Designing a minibinder against a bacterial four-helix bundle protein

A tryptophan sits on the helical face of this target, a bacterial four-helix bundle protein, in a site that also holds several glycines and arginines. All structures and binding effects described here are computed, and none is measured.

Target sequence: MATIRRLEDLEAWQEAKKLCKGIYEITKTFPKSEKYNIVKHLRESGRGVMGNIGEGFGRYFYRESMRFYDIAQGCLREVKSDIHLSYDVGYISKEMFSRFIKQIEKVDSKINGLICNTKIQMNNNKK

Starting binder, 86 residues: MTIKELKEKALEVAKEFKETGDVKKAFKKLDALLAQYEKENPDLDDEHPIEIVVFKMLKSFVKQMKKHPDADFMLLLYELVAELLQ

Backbone model:
């Protein structure tokens, strides 16, 4: 049923899911005063990475997929910015900061792979 | 409604859609389910972020199938739901 051409989409989505789960877990330890600030922004951006990859996966036209992958990368940059801020204000340890940066870089690499593969499909005169 | 009930009902809608091909009915049911869950859970993202993202994606996939009734979207929907429920 599933084809090999969808495997890269699932891998990127799975990595974004791991990142989003990590964001939800670590933000449980943030001060209550951040519920509608850093916590809200991080969680929304983390969901945005995962959701926009999924939107791109489900689009009929490959050019639409490309736009959603671009949006997902924007969400990922917002996550990176908020992770830096969270470390700078002392909400997460240096070890956790390093771990999140590595996860963010991995997700970015997978999205770049999706963009590349989508461009190849567009050049092969597919949807 | 609980998140477990939302997932079960969304899967029932997906199965019904696969059998009937009725995009309008599937979209209406999914939209109503999401609206009900969101109303009952005003902080819905705090507990079940993965399921809510999946539900919004299901809503979007059904809309795409309405515009482009291609059987490939059914395979994508089934594959995505199966993967995310692992």

Every substitution is in the binder, and each design is compared with the working design, the best one so far.

1. What happens with glutamine in place of Ile50 and lysine in place of Leu84? Ile50 rests against target Lys17, Lys21 and Met50, and Leu84 against target Trp13. Result: The pair is predicted to be strongly deleterious, and no reliable complex emerges. Polar groups may be poor replacements for these hydrophobic contacts.

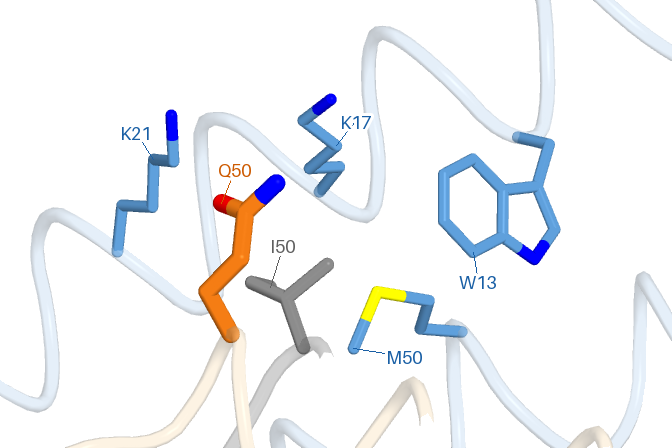
Glutamine in place of Ile50, laid onto the earlier pose near target Trp13, Lys17, Lys21 and Met50, with the old side chain gray, the new one orange and target residues blue. Each close-up shows one of several predicted models, with close polar atoms joined by dashes; a bond that most other predictions lack is treated as absent in the text.

2. How does the binder fare with asparagine in place of Phe61 and isoleucine in place of Asp70? Phe61 covers target Gly58, while Asp70 grazes target Tyr60. Result: A strongly deleterious effect is predicted. With no trustworthy pose to inspect, neither substitution can be singled out.

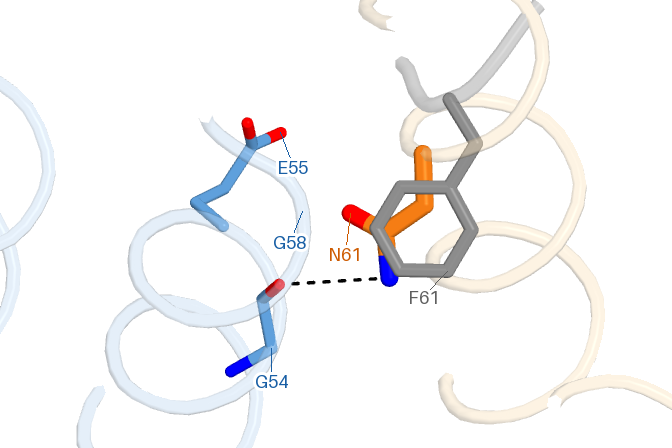
Asparagine in place of Phe61, with target Gly54, Glu55 and Gly58.

3. What about tyrosine in place of Val53 and glutamine in place of Leu76? Val53 lies against target Arg47 and Met50, and Leu76 just reaches target Phe57. Result: The change is predicted to be roughly neutral and is not kept. Tyr53 meets target Met50 and Gly51, while Gln76 has no lasting contact. The binder shifts, so its Asp70 hydrogen-bonds to target Tyr60 and its Asp45 loses target Tyr24 and Arg47. Gains and losses may cancel.

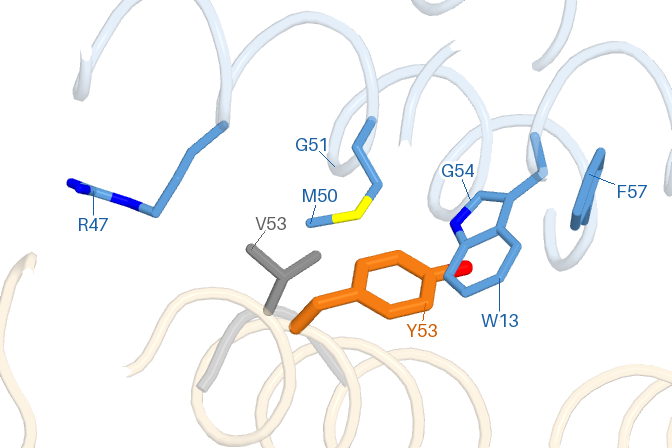
Tyrosine in place of Val53, with target Arg47, Met50 and Gly51.

4. What follows from glutamate in place of Asp43 and serine in place of Glu79? Neither original residue touches the target consistently. Result: The design is predicted to be strongly deleterious, with no dependable pose. The contacts do not explain this.

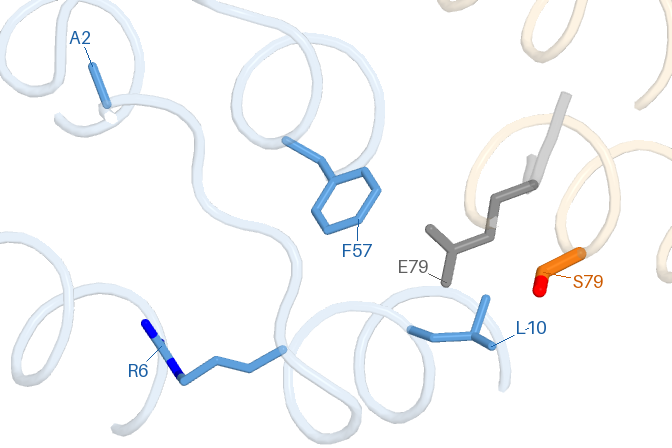
Serine in place of Glu79, with target Arg6, Leu10 and Phe57.

5. How does the third helix respond to tyrosine in place of Met57 and glutamate in place of Gln64? Met57 contacts target Trp13 and Gly54. Gln64 leans on target Arg59 and hydrogen-bonds to the backbone of target Tyr60. Result: Together they are predicted to be strongly deleterious, leaving the binding mode uncertain. A rigid ring may fit poorly where flexible methionine lies, though the new charge could also matter.

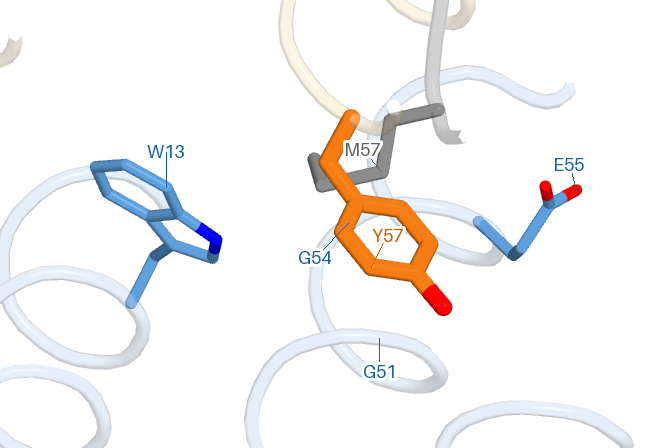
Tyrosine in place of Met57, with target Trp13, Gly54 and Glu55.

6. What comes of tryptophan in place of Asp70 and serine in place of Asp72? Asp70, in a loop, brushes target Tyr60, and Asp72 has no stable contact. Result: The prediction is strongly deleterious, with no convincing complex. Aspartates near the start of a helix often stabilize it, so the binder's own fold may suffer.

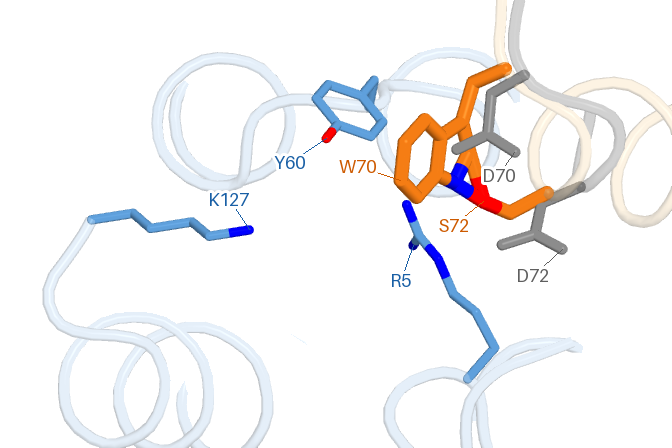
Tryptophan in place of Asp70 and serine in place of Asp72, with target Arg5 and Tyr60.

7. What is the effect of tryptophan in place of Pro49 and tyrosine in place of Leu77? Pro49 touches target Tyr24 and Arg47, while Leu77 makes no regular contact. Result: This pair is predicted to be beneficial, and both substitutions enter the working design. Trp49 keeps proline's partners and adds target Cys20, Lys21 and Met50. Tyr77 has no steady partner here, and binder Asp45 loses target Tyr24 and Arg47. The broad indole ring plausibly buries more surface, although it is not tested alone.

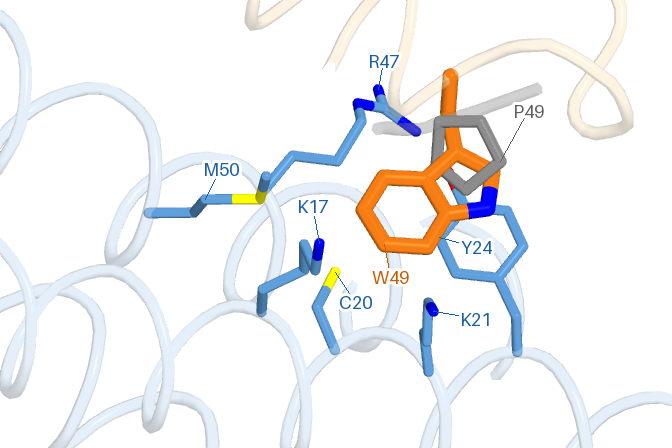
Tryptophan in place of Pro49, with target Cys20, Lys21, Tyr24, Arg47 and Met50.

8. What about asparagine in place of Phe61, serine in place of Gln64 and methionine in place of Leu84? Phe61 covers target Gly58, Gln64 engages target Arg59 and Tyr60, and Leu84 now lacks a steady contact. Result: The combination is predicted to be strongly beneficial and becomes the working design. In a shifted pose, Asn61 hydrogen-bonds to target Arg59 and the backbone of target Gly54, while Ser64 stays against Arg59. Met84 reaches target Leu10, Trp13 and Phe57, and its backbone bonds to target Gln14. Glycine leaves backbone accessible, which may suit a small amide. Asn61 also appears in design 2, so its value seems to depend on its companions.

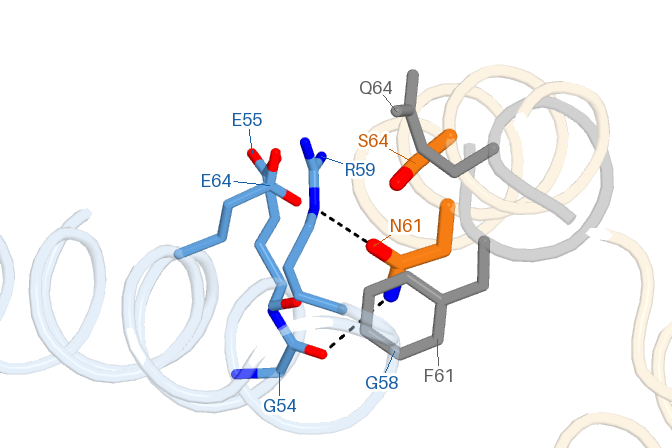
Asparagine in place of Phe61 and serine in place of Gln64, with the old binder laid onto the new pose near target Gly54, Gly58 and Arg59.

9. How do alanine in place of Ser60, methionine in place of Phe73 and valine in place of Leu80 fare? Ser60 hydrogen-bonds to target Glu55 and Arg59. Phe73 spans target Gly58, Arg59 and Tyr60, and Leu80 contacts target Arg6, Asp9, Leu10 and Phe57. Result: They are predicted to be strongly deleterious. Ala60 has no hydroxyl for those bonds, Met73 keeps only Tyr60, and Val80 scarcely reaches Leu10 and Phe57. Any of these losses could contribute.

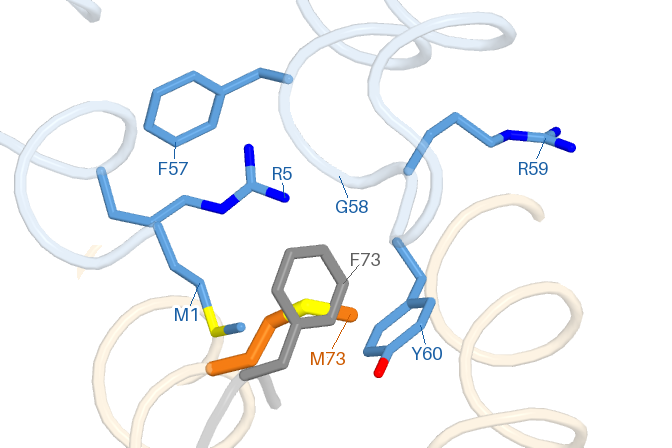
Methionine in place of Phe73, with target Gly58, Arg59 and Tyr60.

10. What happens with phenylalanine in place of Leu80 and leucine in place of Ala82? Leu80 sits among target Arg6, Asp9, Leu10 and Phe57, while Ala82 has no lasting contact. Result: A strongly deleterious outcome is predicted. Phe80 retains only Leu10, Leu82 finds no partner, and binder Asp46 loses target Tyr24 and Arg47. The two larger side chains may seat the helix poorly in this setting.

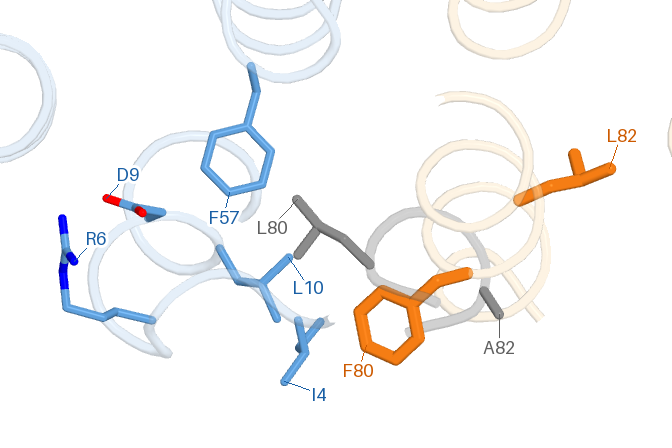
Phenylalanine in place of Leu80 and leucine in place of Ala82, with target Arg6, Asp9, Leu10 and Phe57.

11. What follows from alanine in place of Phe73 and asparagine in place of Gln86? Phe73 lies across target Gly58, Arg59 and Tyr60, and Gln86 skims target Lys17. Result: The pair is predicted to be strongly deleterious. Neither new residue holds a contact, and binder Asn61 loses its bond to target Arg59. Removing the ring is the likelier cause, since it covers far more of the target.

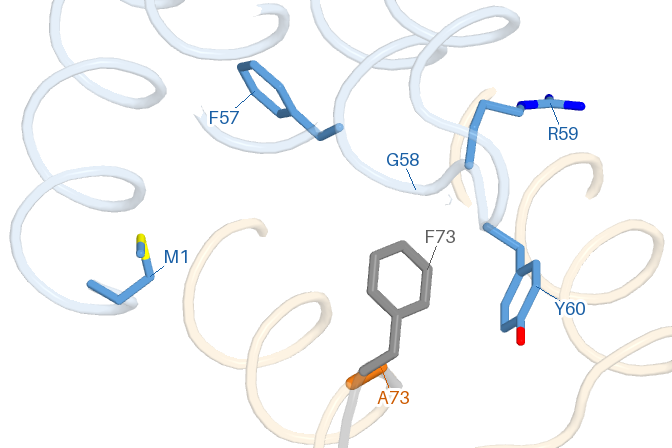
Alanine in place of Phe73, with target Gly58, Arg59 and Tyr60.

12. How about alanine in place of Val54, histidine in place of Asn61 and tyrosine in place of Leu80? Val54 touches target Trp13, Asn61 bonds to target Gly54 and Arg59, and Leu80 meets target Arg6, Asp9, Leu10 and Phe57. Result: Strongly deleterious is the prediction. Ala54 loses Trp13, and Tyr80 keeps only Phe57. His61 bonds to the backbone of target Gly54 and Gly58 but gives up Arg59. Thinner packing probably outweighs the added backbone bond.

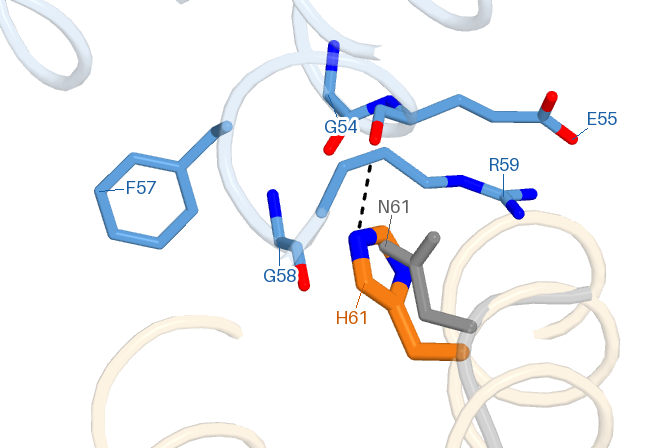
Histidine in place of Asn61, with target Gly54, Glu55, Gly58 and Arg59.

13. What comes of glycine in place of Asp70 and phenylalanine in place of Leu76? Asp70 now rests on target Tyr60, and Leu76 has no consistent contact. Result: This design is predicted to be strongly deleterious. Gly70 loses Tyr60. Phe76 reaches target Leu7, Phe57 and Gly58, but binder Tyr77 loses target Phe57, and binder Leu80 and Met84 lose target Leu10. The new ring may prop the fourth helix away from the target.

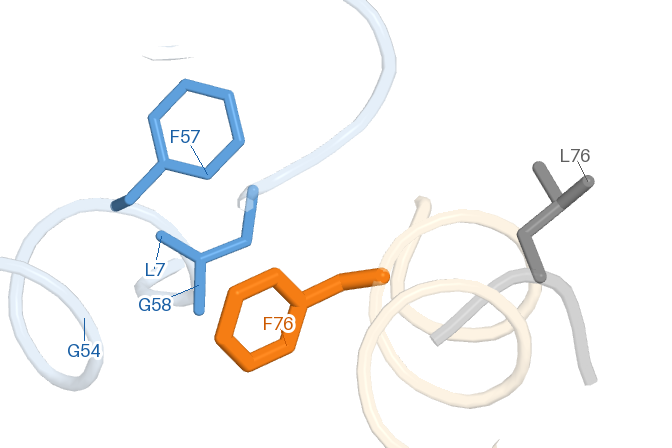
Phenylalanine in place of Leu76, with the old binder laid onto the new pose near target Leu7, Phe57 and Gly58.

14. What is the effect of asparagine in place of Met57 and valine in place of Leu85? Met57 lies over target Gly54 and Glu55, and Leu85 grazes target Trp13. Result: The substitutions are predicted to be strongly deleterious. Asn57 hydrogen-bonds to target Glu55 and the backbone of target Gly51, but Val85 has no steady contact and binder Asp46 loses its bonds to target Tyr24 and Arg47. The new bonds may not repay the cost of burying a polar group.

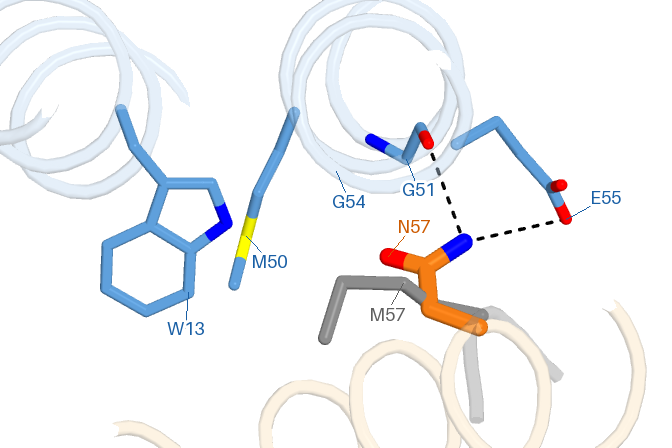
Asparagine in place of Met57, with target Gly51, Gly54 and Glu55.

15. How does the binder fare with alanine in place of Leu76 and phenylalanine in place of Leu80? Leu76 makes no regular contact, while Leu80 touches target Arg6, Asp9, Leu10 and Phe57. Result: The pair is predicted to be beneficial and joins the working design. Phe80 keeps all four partners, and Ala76 has none. Binder Leu85 takes over target Trp13 and Phe57 from Met84, and the backbone of binder Gln86 bonds to target Lys17. Ala76, one helical turn away, may make room for the ring, which could explain the contrast with design 10.

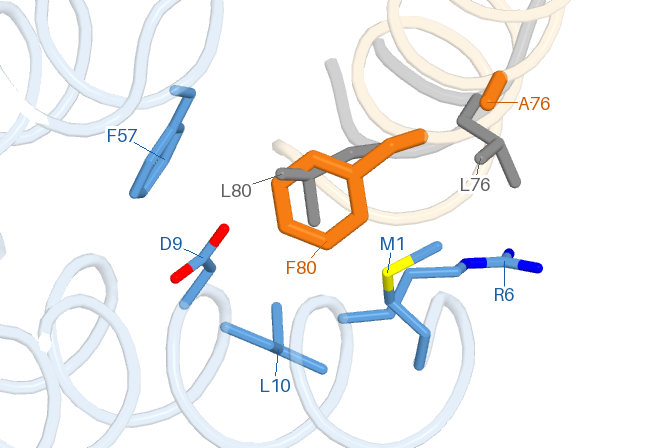
Phenylalanine in place of Leu80 and alanine in place of Leu76, with target Arg6, Asp9, Leu10 and Phe57.

16. What about threonine in place of Val53, threonine in place of Ser60 and isoleucine in place of Met84? Val53 contacts target Arg47 and Met50, Ser60 bonds to target Glu55 and Arg59, and Met84 touches target Leu10. Result: The trio is predicted to be strongly deleterious. Thr53 keeps only Met50, Thr60 loses both hydrogen bonds, and Ile84 trades Leu10 for target Trp13. Threonine's extra methyl at position 60 may misdirect its hydroxyl, though the three effects cannot be separated.

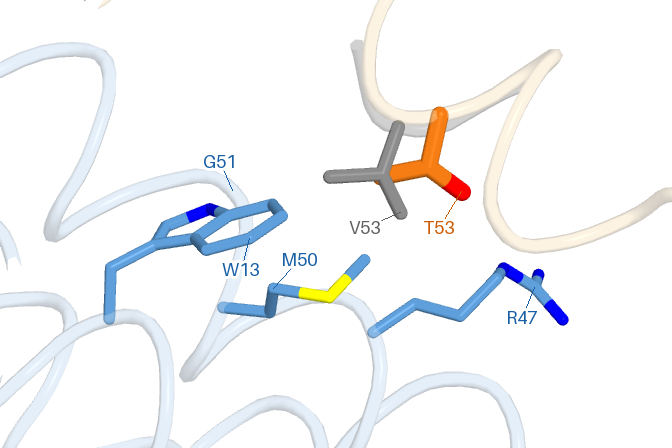
Threonine in place of Val53, with target Arg47 and Met50.

Design 15 is the best overall, with a confidently modelled interface and predicted binding far better than the start. It carries Trp49, Asn61, Ser64, Ala76, Tyr77, Phe80 and Met84.

Final binder: MTIKELKEKALEVAKEFKETGDVKKAFKKLDALLAQYEKENPDLDDEHWIEIVVFKMLKSNVKSMKKHPDADFMLAYYEFVAEMLQ

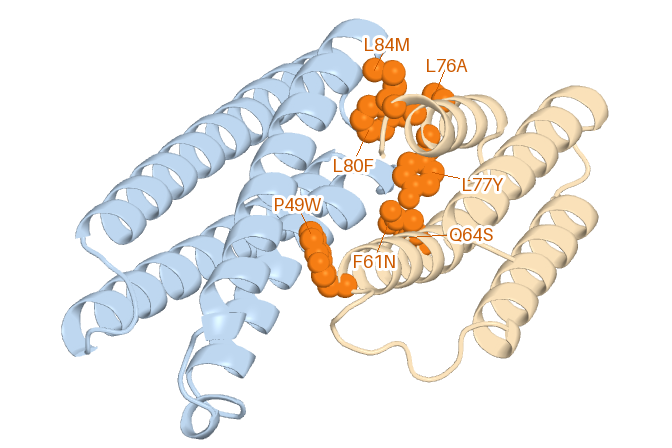
The final complex, with the target pale blue, the binder pale orange and side chains that differ from the start as orange spheres.

What does this target want from a binder? Although no substitution is tested alone, the predictions favor hydrophobic cover around a small polar center. On the binder's third helix, that means a broad ring at 49 against target Tyr24, Arg47 and Met50, nonpolar residues at 50 and 53, and Val54 and Met57 against target Trp13. Small hydrogen-bonding residues, Ser60 and Asn61, suit target Glu55, Arg59 and the backbone of Gly54, while binder Asp46 pairs with target Arg43 and Arg47.

On the fourth helix, the predictions favor aromatic rings at 73, 77 and 80, covering target Phe57 through Tyr60 and Leu10, with a small residue at 76. Binder Met84 and Leu85 extend that cover over target Leu10 and Trp13. They disfavor designs that shrink Phe73, remove Ser60, replace Met57 or Asp70, or put a ring at 76, even when those designs gain new contacts.